# Tuning a minibinder against a bacterial carrier domain

The target, a bacterial carrier domain-containing protein: MSGSQNEKLKYELKKLIIETCRKTVTPESVSDDEPILGSDSVLGLDSLDVLELSVVFKSRYGVRIADSKEALRVMKSINTLADIIQPE

The starting binder, an 89-residue minibinder: VSLRKLKRYFRRYLRDRRENGSSAGLDKLRRQARRYARRQARRAGASSPAAFRRAYRRAMDRALAEQFKMIDAEDVEEEDEEEEEDEDD

The two are predicted to dock like this:
Amino acid sequence: MSGSQNEKLKYELKKLIIETCRKTVTPESVSDDEPILGSDSVLGLDSLDVLELSVVFKSRYGVRIADSKEALRVMKSINTLADIIQPE
Amino acid sequence: VSLRKLKRYFRRYLRDRRENGSSAGLDKLRRQARRYARRQARRAGASSPAAFRRAYRRAMDRALAEQFKMIDAEDVEEEDEEEEEDEDD
Repeated sequence: MSGSQNEKLKYELKKLIIETCRKTVTPESVSDDEPILGSDSVLGLDSLDVLELSVVFKSRYGVRIADSKEALRVMKSINTLADIIQPE
Repeated sequence: VSLRKLKRYFRRYLRDRRENGSSAGLDKLRRQARRYARRQARRAGASSPAAFRRAYRRAMDRALAEQFKMIDAEDVEEEDEEEEEDEDD
């Protein structure tokens, strides 16, 4: 089962992002396929948020993110992030 | 704050998070990173708000690039900070 099919994992990721970045939205308001980054996202993460999340994702899930380009790719959406954490 | 100092603050943050599970230094990191970027943007002599924002963004991206390298190097934790001595940071 890939991570994007794991609803429990995706819910945990939404909670973790919201808590780490101190957002006021609920996990239920975060779409699985929407961009996580940028001003149009419900999360509205900036580059400092991305850095913090990269630290957290490496610590919590062992995700290796070597630069901001990879961070943008990894954090394209909740589904993308989940598939990277649990590819199958 | 200088880029070198910002890197040292981040290195300490990574160590504290790893050893104690603490994110206590995060607010300081955010403040110092924004201060660094703002200072660099002012030194660039931006003639408009848009130019200032672009220079700010470039400075922030530069700092982030250095900090990402430090996350990746985290696996070699004991060699990096205790020196205080010389050029090998």

The site centers on a target helix whose L48, L51 and V55 offer a hydrophobic surface, bordered by acidic D46, D49 and E52 and basic R22, K58 and R64. The binder meets it with three helices. All structures and binding outcomes here are computed, not measured. Each round mutates the parent, meaning the best binder so far.

Round 1. Problem: Binder L64 rests on target S47 and L51, and binder F68 on a patch including target L51, I65 and A71. What do L to K at position 64 and F to I at position 68 do to affinity? Solution: They reduce predicted affinity. The variant has no reliable placement. A charge beside target L51 and the missing ring are both plausible causes.

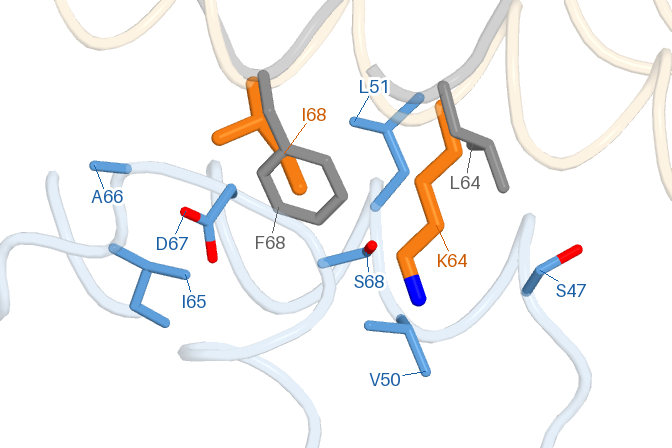
Positions 64 (L to K) and 68 (F to I) on the parent's pose near target S47, L51 and I65, with old side chains gray, new ones orange and target residues blue. Only one of the repeated predictions is pictured each time, with dashes for its possible hydrogen bonds; the discussion ignores those that don't recur across predictions.

Round 2. Problem: Binder R30 forms salt bridges with target D49 and E52, while binder I71 touches target V55. Do R to L at position 30 and I to M at position 71 improve binding? Solution: No, predicted binding declines. The docking is uncertain, perhaps because leucine cannot pair with acidic residues.

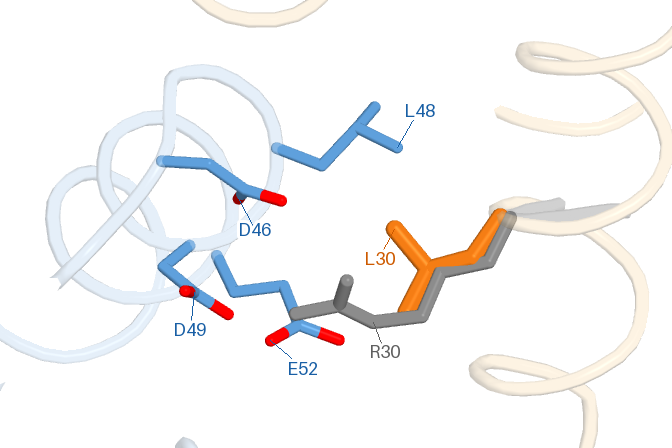
R to L at position 30, on the parent's pose, near target D49 and E52.

Round 3. Problem: Binder R17 grazes target V55 and V56, and binder M60 lies on target L48. With R to Y at position 17 and M to Y at position 60, can the variant out-bind the parent? Solution: Yes, it is predicted to, and both mutations carry forward. Y17 covers target V55, V56 and S59, while Y60 hydrogen-bonds to target D46 and touches S47. Binder D61 gains a hydrogen bond to target S47, though R30 loses target E52. Tyrosine probably suits these mixed surfaces by offering both a ring and a hydroxyl.

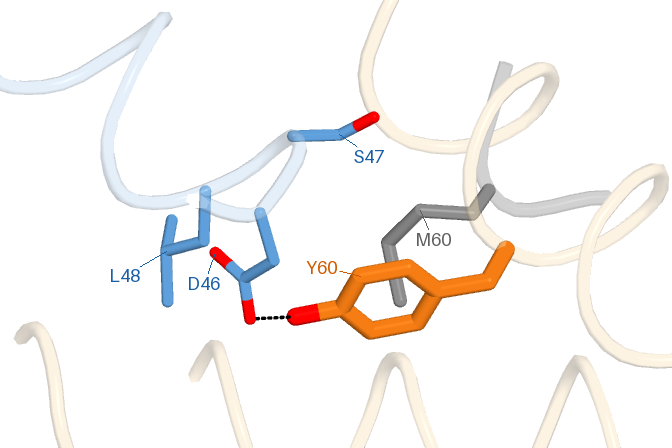
M to Y at position 60, with target D46, S47 and L48.

Round 4. Problem: Binder F68 occupies the patch around target L51 and I65, and binder D72 pairs with target K58 and R64. Is the binder worse after F to Y at position 68 and D to E at position 72? Solution: No, it is predicted to bind better, and becomes the parent. Y68 keeps most of the patch, E72 pairs only with target R64, and binder L64 regains contact with target L51. Both mutations make fewer contacts, so these do not readily explain the gain.

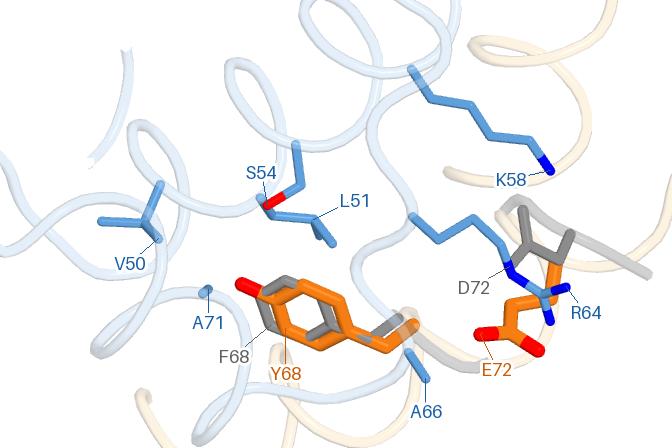
F to Y at position 68 and D to E at position 72, with target L51, K58 and R64.

Round 5. Problem: Binder F10 sits against target L51 and V55, while loop residue A24 has no lasting contact. How do F to L at position 10 and A to K at position 24 affect affinity? Solution: Predicted affinity decreases sharply. No dependable pose emerges. Leucine is hydrophobic too, but may not fill the space as a ring does.

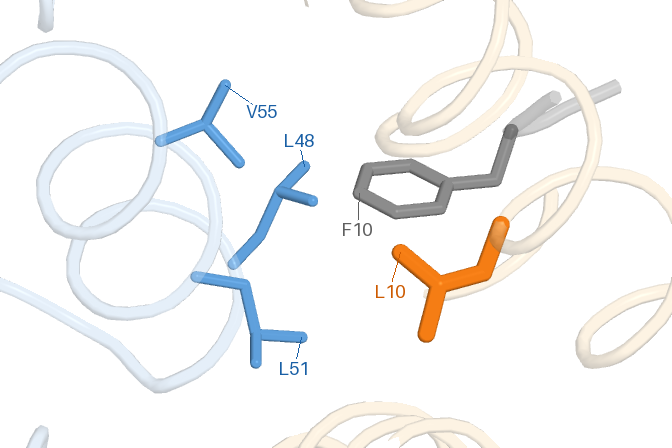
F to L at position 10, with target L48, L51 and V55.

Round 6. Problem: Binder L29 leans on target L48, and binder A65 brushes target S68. What do L to P at position 29 and A to E at position 65 do to affinity? Solution: They greatly reduce it in the model. E65 hydrogen-bonds to target S68, but P29 leaves target L48 and binder Y60 loses its bond to target D46. Proline lacks a backbone NH and may distort the second helix.

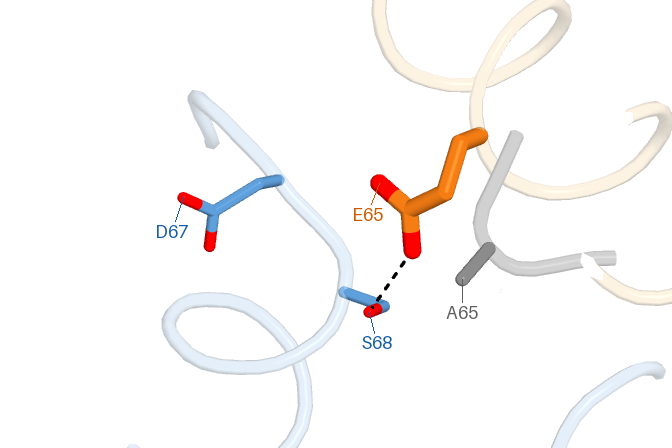
A to E at position 65, with target D67 and S68.

Round 7. Problem: Binder A65 only skims target S68, while binder E72 pairs with target R64. Do A to H at position 65 and E to A at position 72 improve binding? Solution: No, predicted binding declines steeply. The pose is unresolved. Alanine cannot form the salt bridge, and histidine may crowd the target.

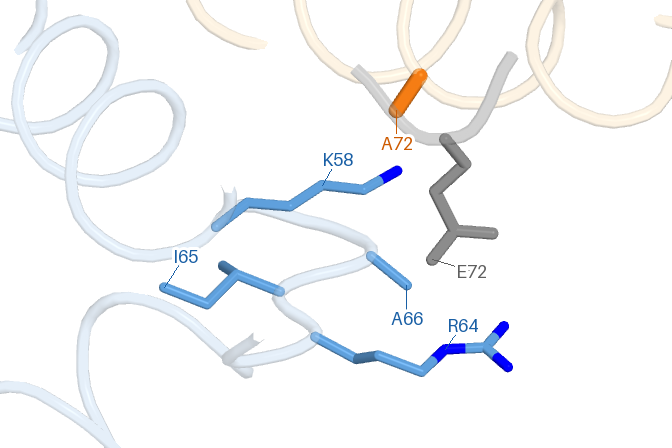
E to A at position 72, on the parent's pose, near target K58 and R64.

Round 8. Problem: Binder L64 touches target S47, L48 and L51, while E74 has no steady partner. Can L to T at position 64 with E to W at position 74 out-bind the parent? Solution: No, it is predicted to fall short. T64 hydrogen-bonds to target S47 but loses L51, and W74 settles on target V55 and K58. The new contacts may not repay the loss of leucine's hydrophobic cover.

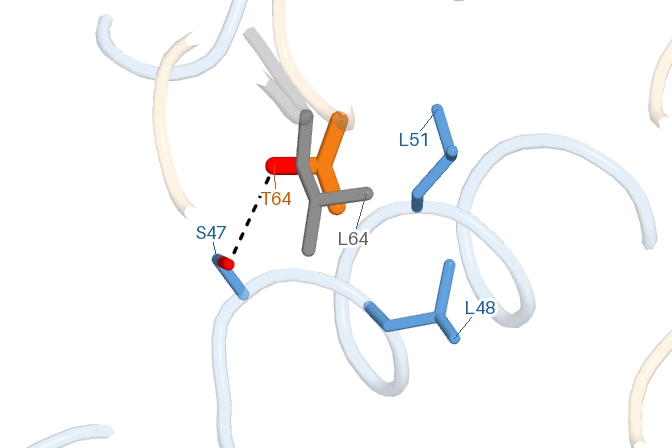
L to T at position 64, with target S47, L48 and L51.

Round 9. Problem: Binder D61 hydrogen-bonds to target S47, and binder Y68 covers the patch around target I65. Is the binder worse after D to P at position 61 and Y to N at position 68? Solution: Yes, much worse by prediction. Its placement is unreliable. Proline may disrupt the third helix, and small, polar asparagine is an unlikely substitute for a ring.

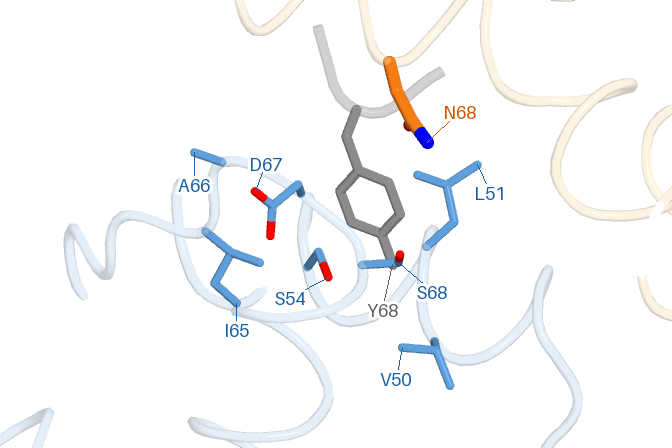
Y to N at position 68, on the parent's pose, near target L51, I65 and S68.

Round 10. Problem: Neither binder A33, in the second helix, nor loop residue E79 steadily touches the target. How do A to L at position 33 and E to D at position 79 affect affinity? Solution: Predicted affinity increases, and both carry forward. L33 just reaches target L48, and D79 stays free. Binder Y13 gains a hydrogen bond to target E52, and binder S23 a backbone one to target R22. Binder R30 moves away from that like-charged R22, while Y60 and D61 lose their bonds to target D46 and S47, respectively. The benefit may be indirect, through a shift in how the binder sits.

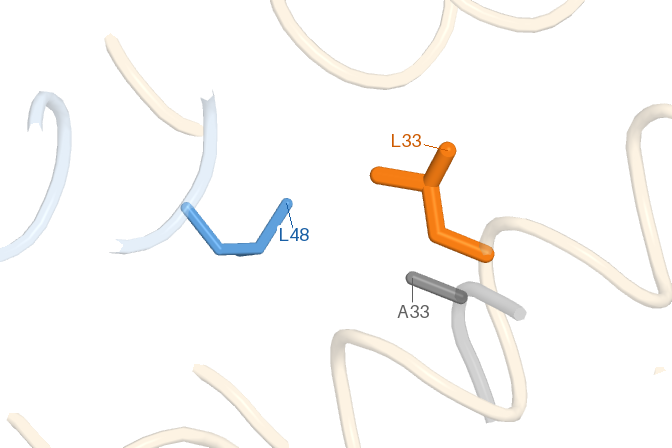
A to L at position 33, with target L48.

Round 11. Problem: Binder Y13 hydrogen-bonds to target E52 and touches V55, while binder E78 has no regular contact. What do Y to F at position 13 and E to D at position 78 do to affinity? Solution: They cut predicted affinity heavily. No trustworthy pose remains. Phenylalanine keeps the ring, which points to the hydroxyl, though position 78 could contribute.

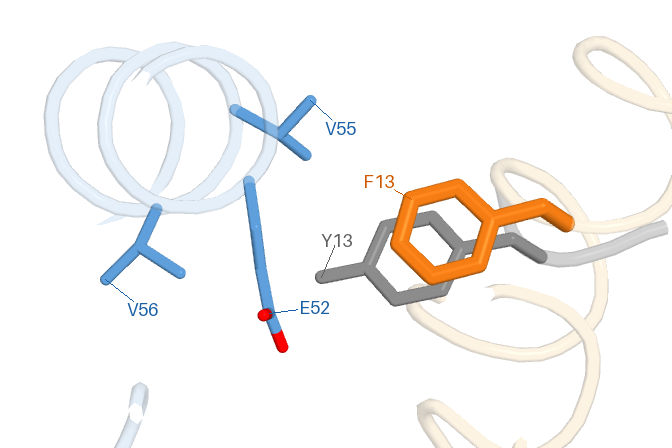
Y to F at position 13, with target E52, V55 and V56.

Round 12. Problem: Binder F10 lies across target L51 and V55, and E78 still has no steady partner. Do F to L at position 10 and E to D at position 78 improve binding? Solution: No, predicted binding drops a long way. The docking is uncertain. L10 has now fared poorly alongside two different mutations, making it the likelier cause.

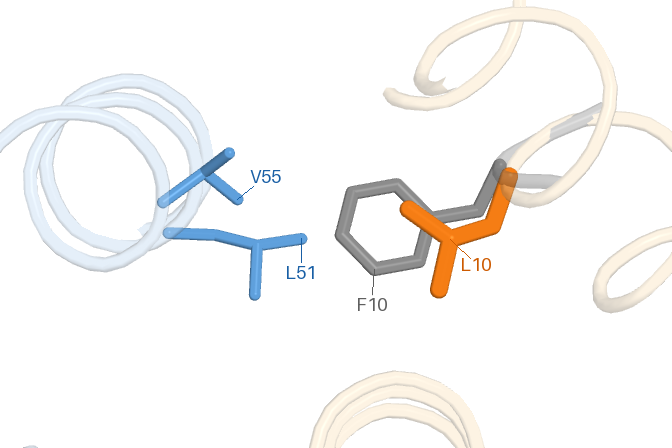
F to L at position 10, on the parent's pose, near target L51 and V55.

Round 13. Problem: Binder R62 makes no lasting contact, and binder Q67 touches target L51. Can R to S at position 62 with Q to F at position 67 out-bind the parent? Solution: No, it falls short in the prediction. S62 stays free and F67 keeps target L51, but binder F10 loses target V55, and the hydrogen bonds from binder Y13 and S23 disappear. The added ring may nudge the binder out of position.

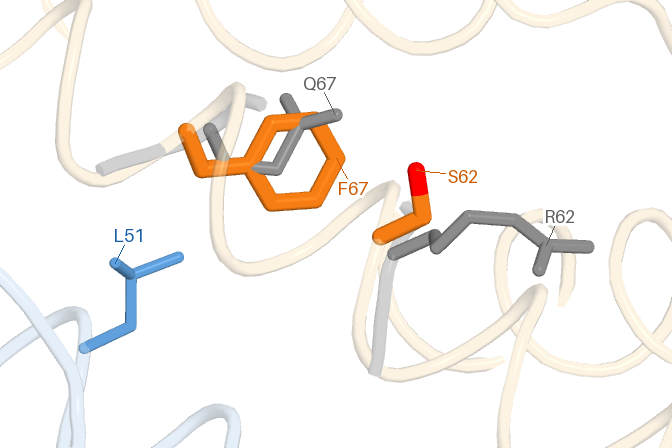
R to S at position 62 and Q to F at position 67, with target L51.

Round 14. Problem: Binder F10 and L64 both press on target L51. Is the binder worse after F to Y at position 10 and L to N at position 64? Solution: Yes, it is predicted to bind far worse. It finds no convincing placement. Both mutations bring polar groups to a hydrophobic surface, where shedding water is probably costly.

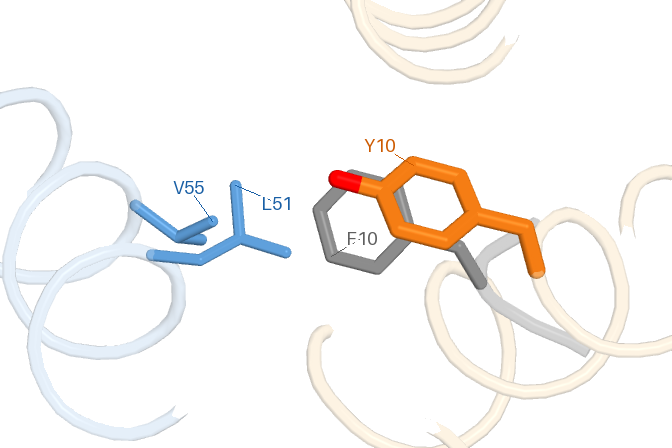
F to Y at position 10, on the parent's pose, near target L51 and V55.

Round 15. Problem: Binder F10 covers target L51 and V55, and binder E72 pairs with target R64. How do F to I at position 10 and E to D at position 72 affect affinity? Solution: Computed affinity decreases greatly. The pose is doubtful. Aspartate reached target R64 in an earlier parent, so the lost ring is the stronger suspect.

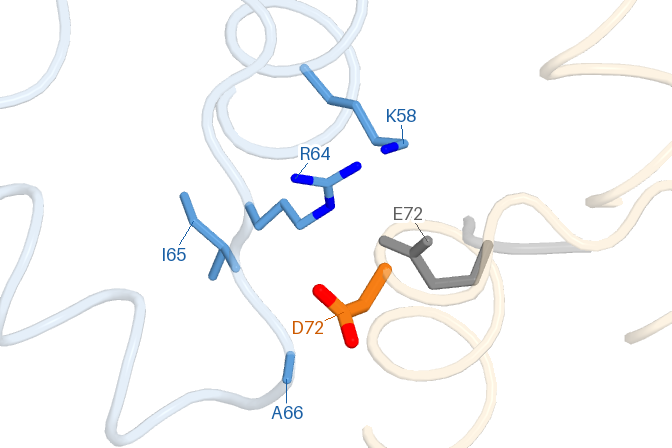
E to D at position 72, with target K58 and R64.

Round 16. Problem: Binder Y13 contacts target E52 and V55, while binder E72 holds target R64. What do Y to V at position 13 and E to D at position 72 do to affinity? Solution: They reduce predicted affinity severely. No clear pose forms. Valine, like phenylalanine, cannot hydrogen-bond to target E52, although the shorter acid may also matter.

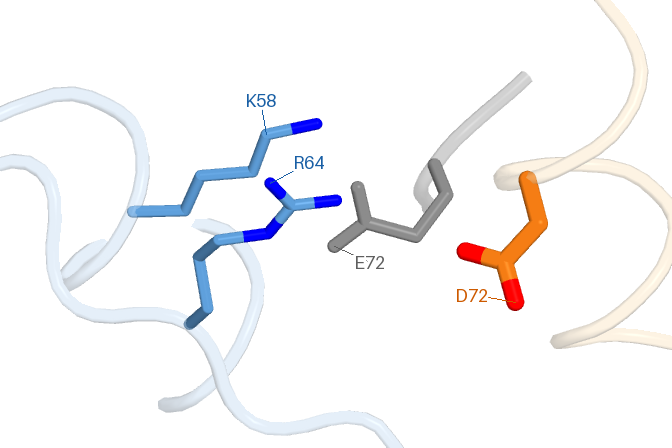
E to D at position 72, on the parent's pose, near target K58 and R64.

Round 17. Problem: Binder Y68 touches target L51, A66, D67 and S68. Binder I71 rests on target S54 and V55, with a backbone hydrogen bond to K58. Do Y to H at position 68 and I to Y at position 71 improve binding? Solution: No, modelled binding declines sharply. The placement is unreliable. Histidine may be too small and polar for its patch, and tyrosine too bulky for its own.

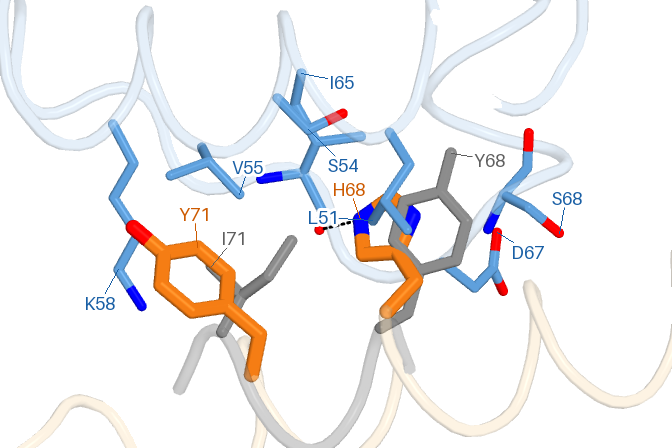
Y to H at position 68 and I to Y at position 71, with target L51, V55 and K58.

Round 18. Problem: Binder F10 meets target L51 and V55, and binder A24 now grazes target R22. Can F to Y at position 10 with A to V at position 24 out-bind the parent? Solution: No, it is predicted to fall far short. Its docking is unsettled. As in round 14, the added hydroxyl may fit poorly against hydrophobic side chains.

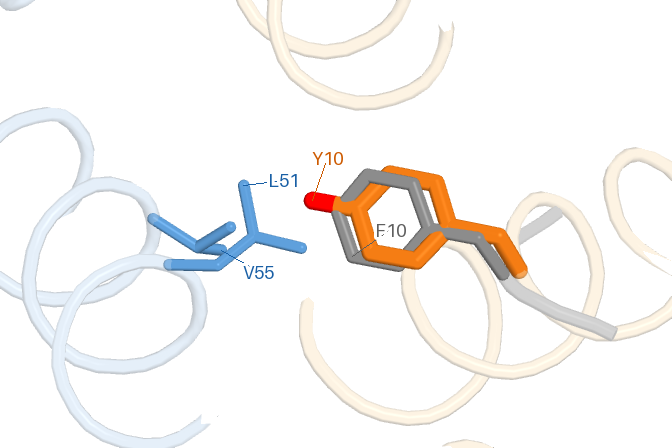
F to Y at position 10, with target L51 and V55.

Round 19. Problem: Binder Y60 now hydrogen-bonds to target S47, and binder Y68 spans target L51 and A66 to S68. Is the binder worse after Y to F at position 60 and Y to H at position 68? Solution: Yes, far worse by prediction. No credible pose appears. F60 lacks the bonding hydroxyl, but H68 also accompanied the drop in round 17, so either could be responsible.

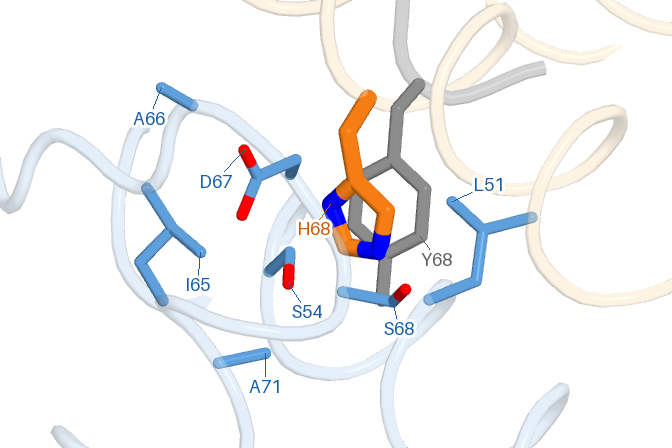
Y to H at position 68, with target L51, A66, D67 and S68.

The best design combines the mutations of rounds 3, 4 and 10. It has a confidently modelled interface and is predicted to bind far better than the start.

Its sequence: VSLRKLKRYFRRYLRDYRENGSSAGLDKLRRQLRRYARRQARRAGASSPAAFRRAYRRAYDRALAEQYKMIEAEDVEEDDEEEEEDEDD

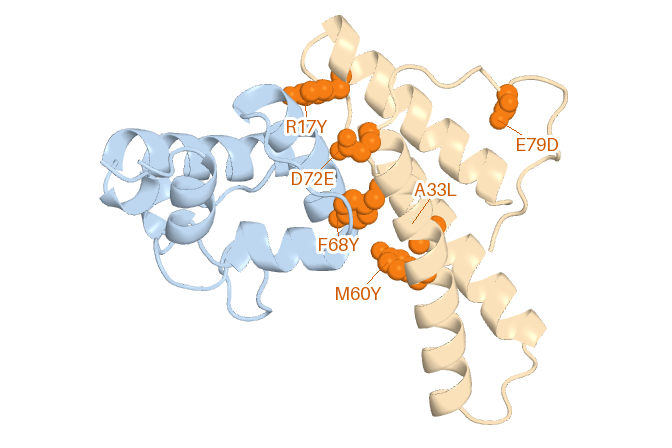
The final complex, with the target pale blue, the binder pale orange and side chains that differ from the start as orange spheres.

What does this target want? Mutations always came in pairs, so single-position preferences are inferences. The predictions favor hydrophobic cover for target L48, L51 and V55, supplied by binder F10, L14, L26, L29, L64 and I71. Position 10 appears especially selective, since every variant replacing its phenylalanine is predicted to bind far worse.

Around that core, they favor tyrosines: binder Y13 and Y60 hydrogen-bonding to target E52 and S47, Y17 over target V55, V56 and S59, and Y68 between target L51 and A66 to S68. Complementary charges finish the edges, with binder R30 facing target D46 and D49, and binder E72 facing target R64.

The predictions argue against polar side chains at binder positions 10 and 64, smaller ones at 68, loss of the hydroxyl at 13 or the charges at 30 and 72, and proline within the contacting helices.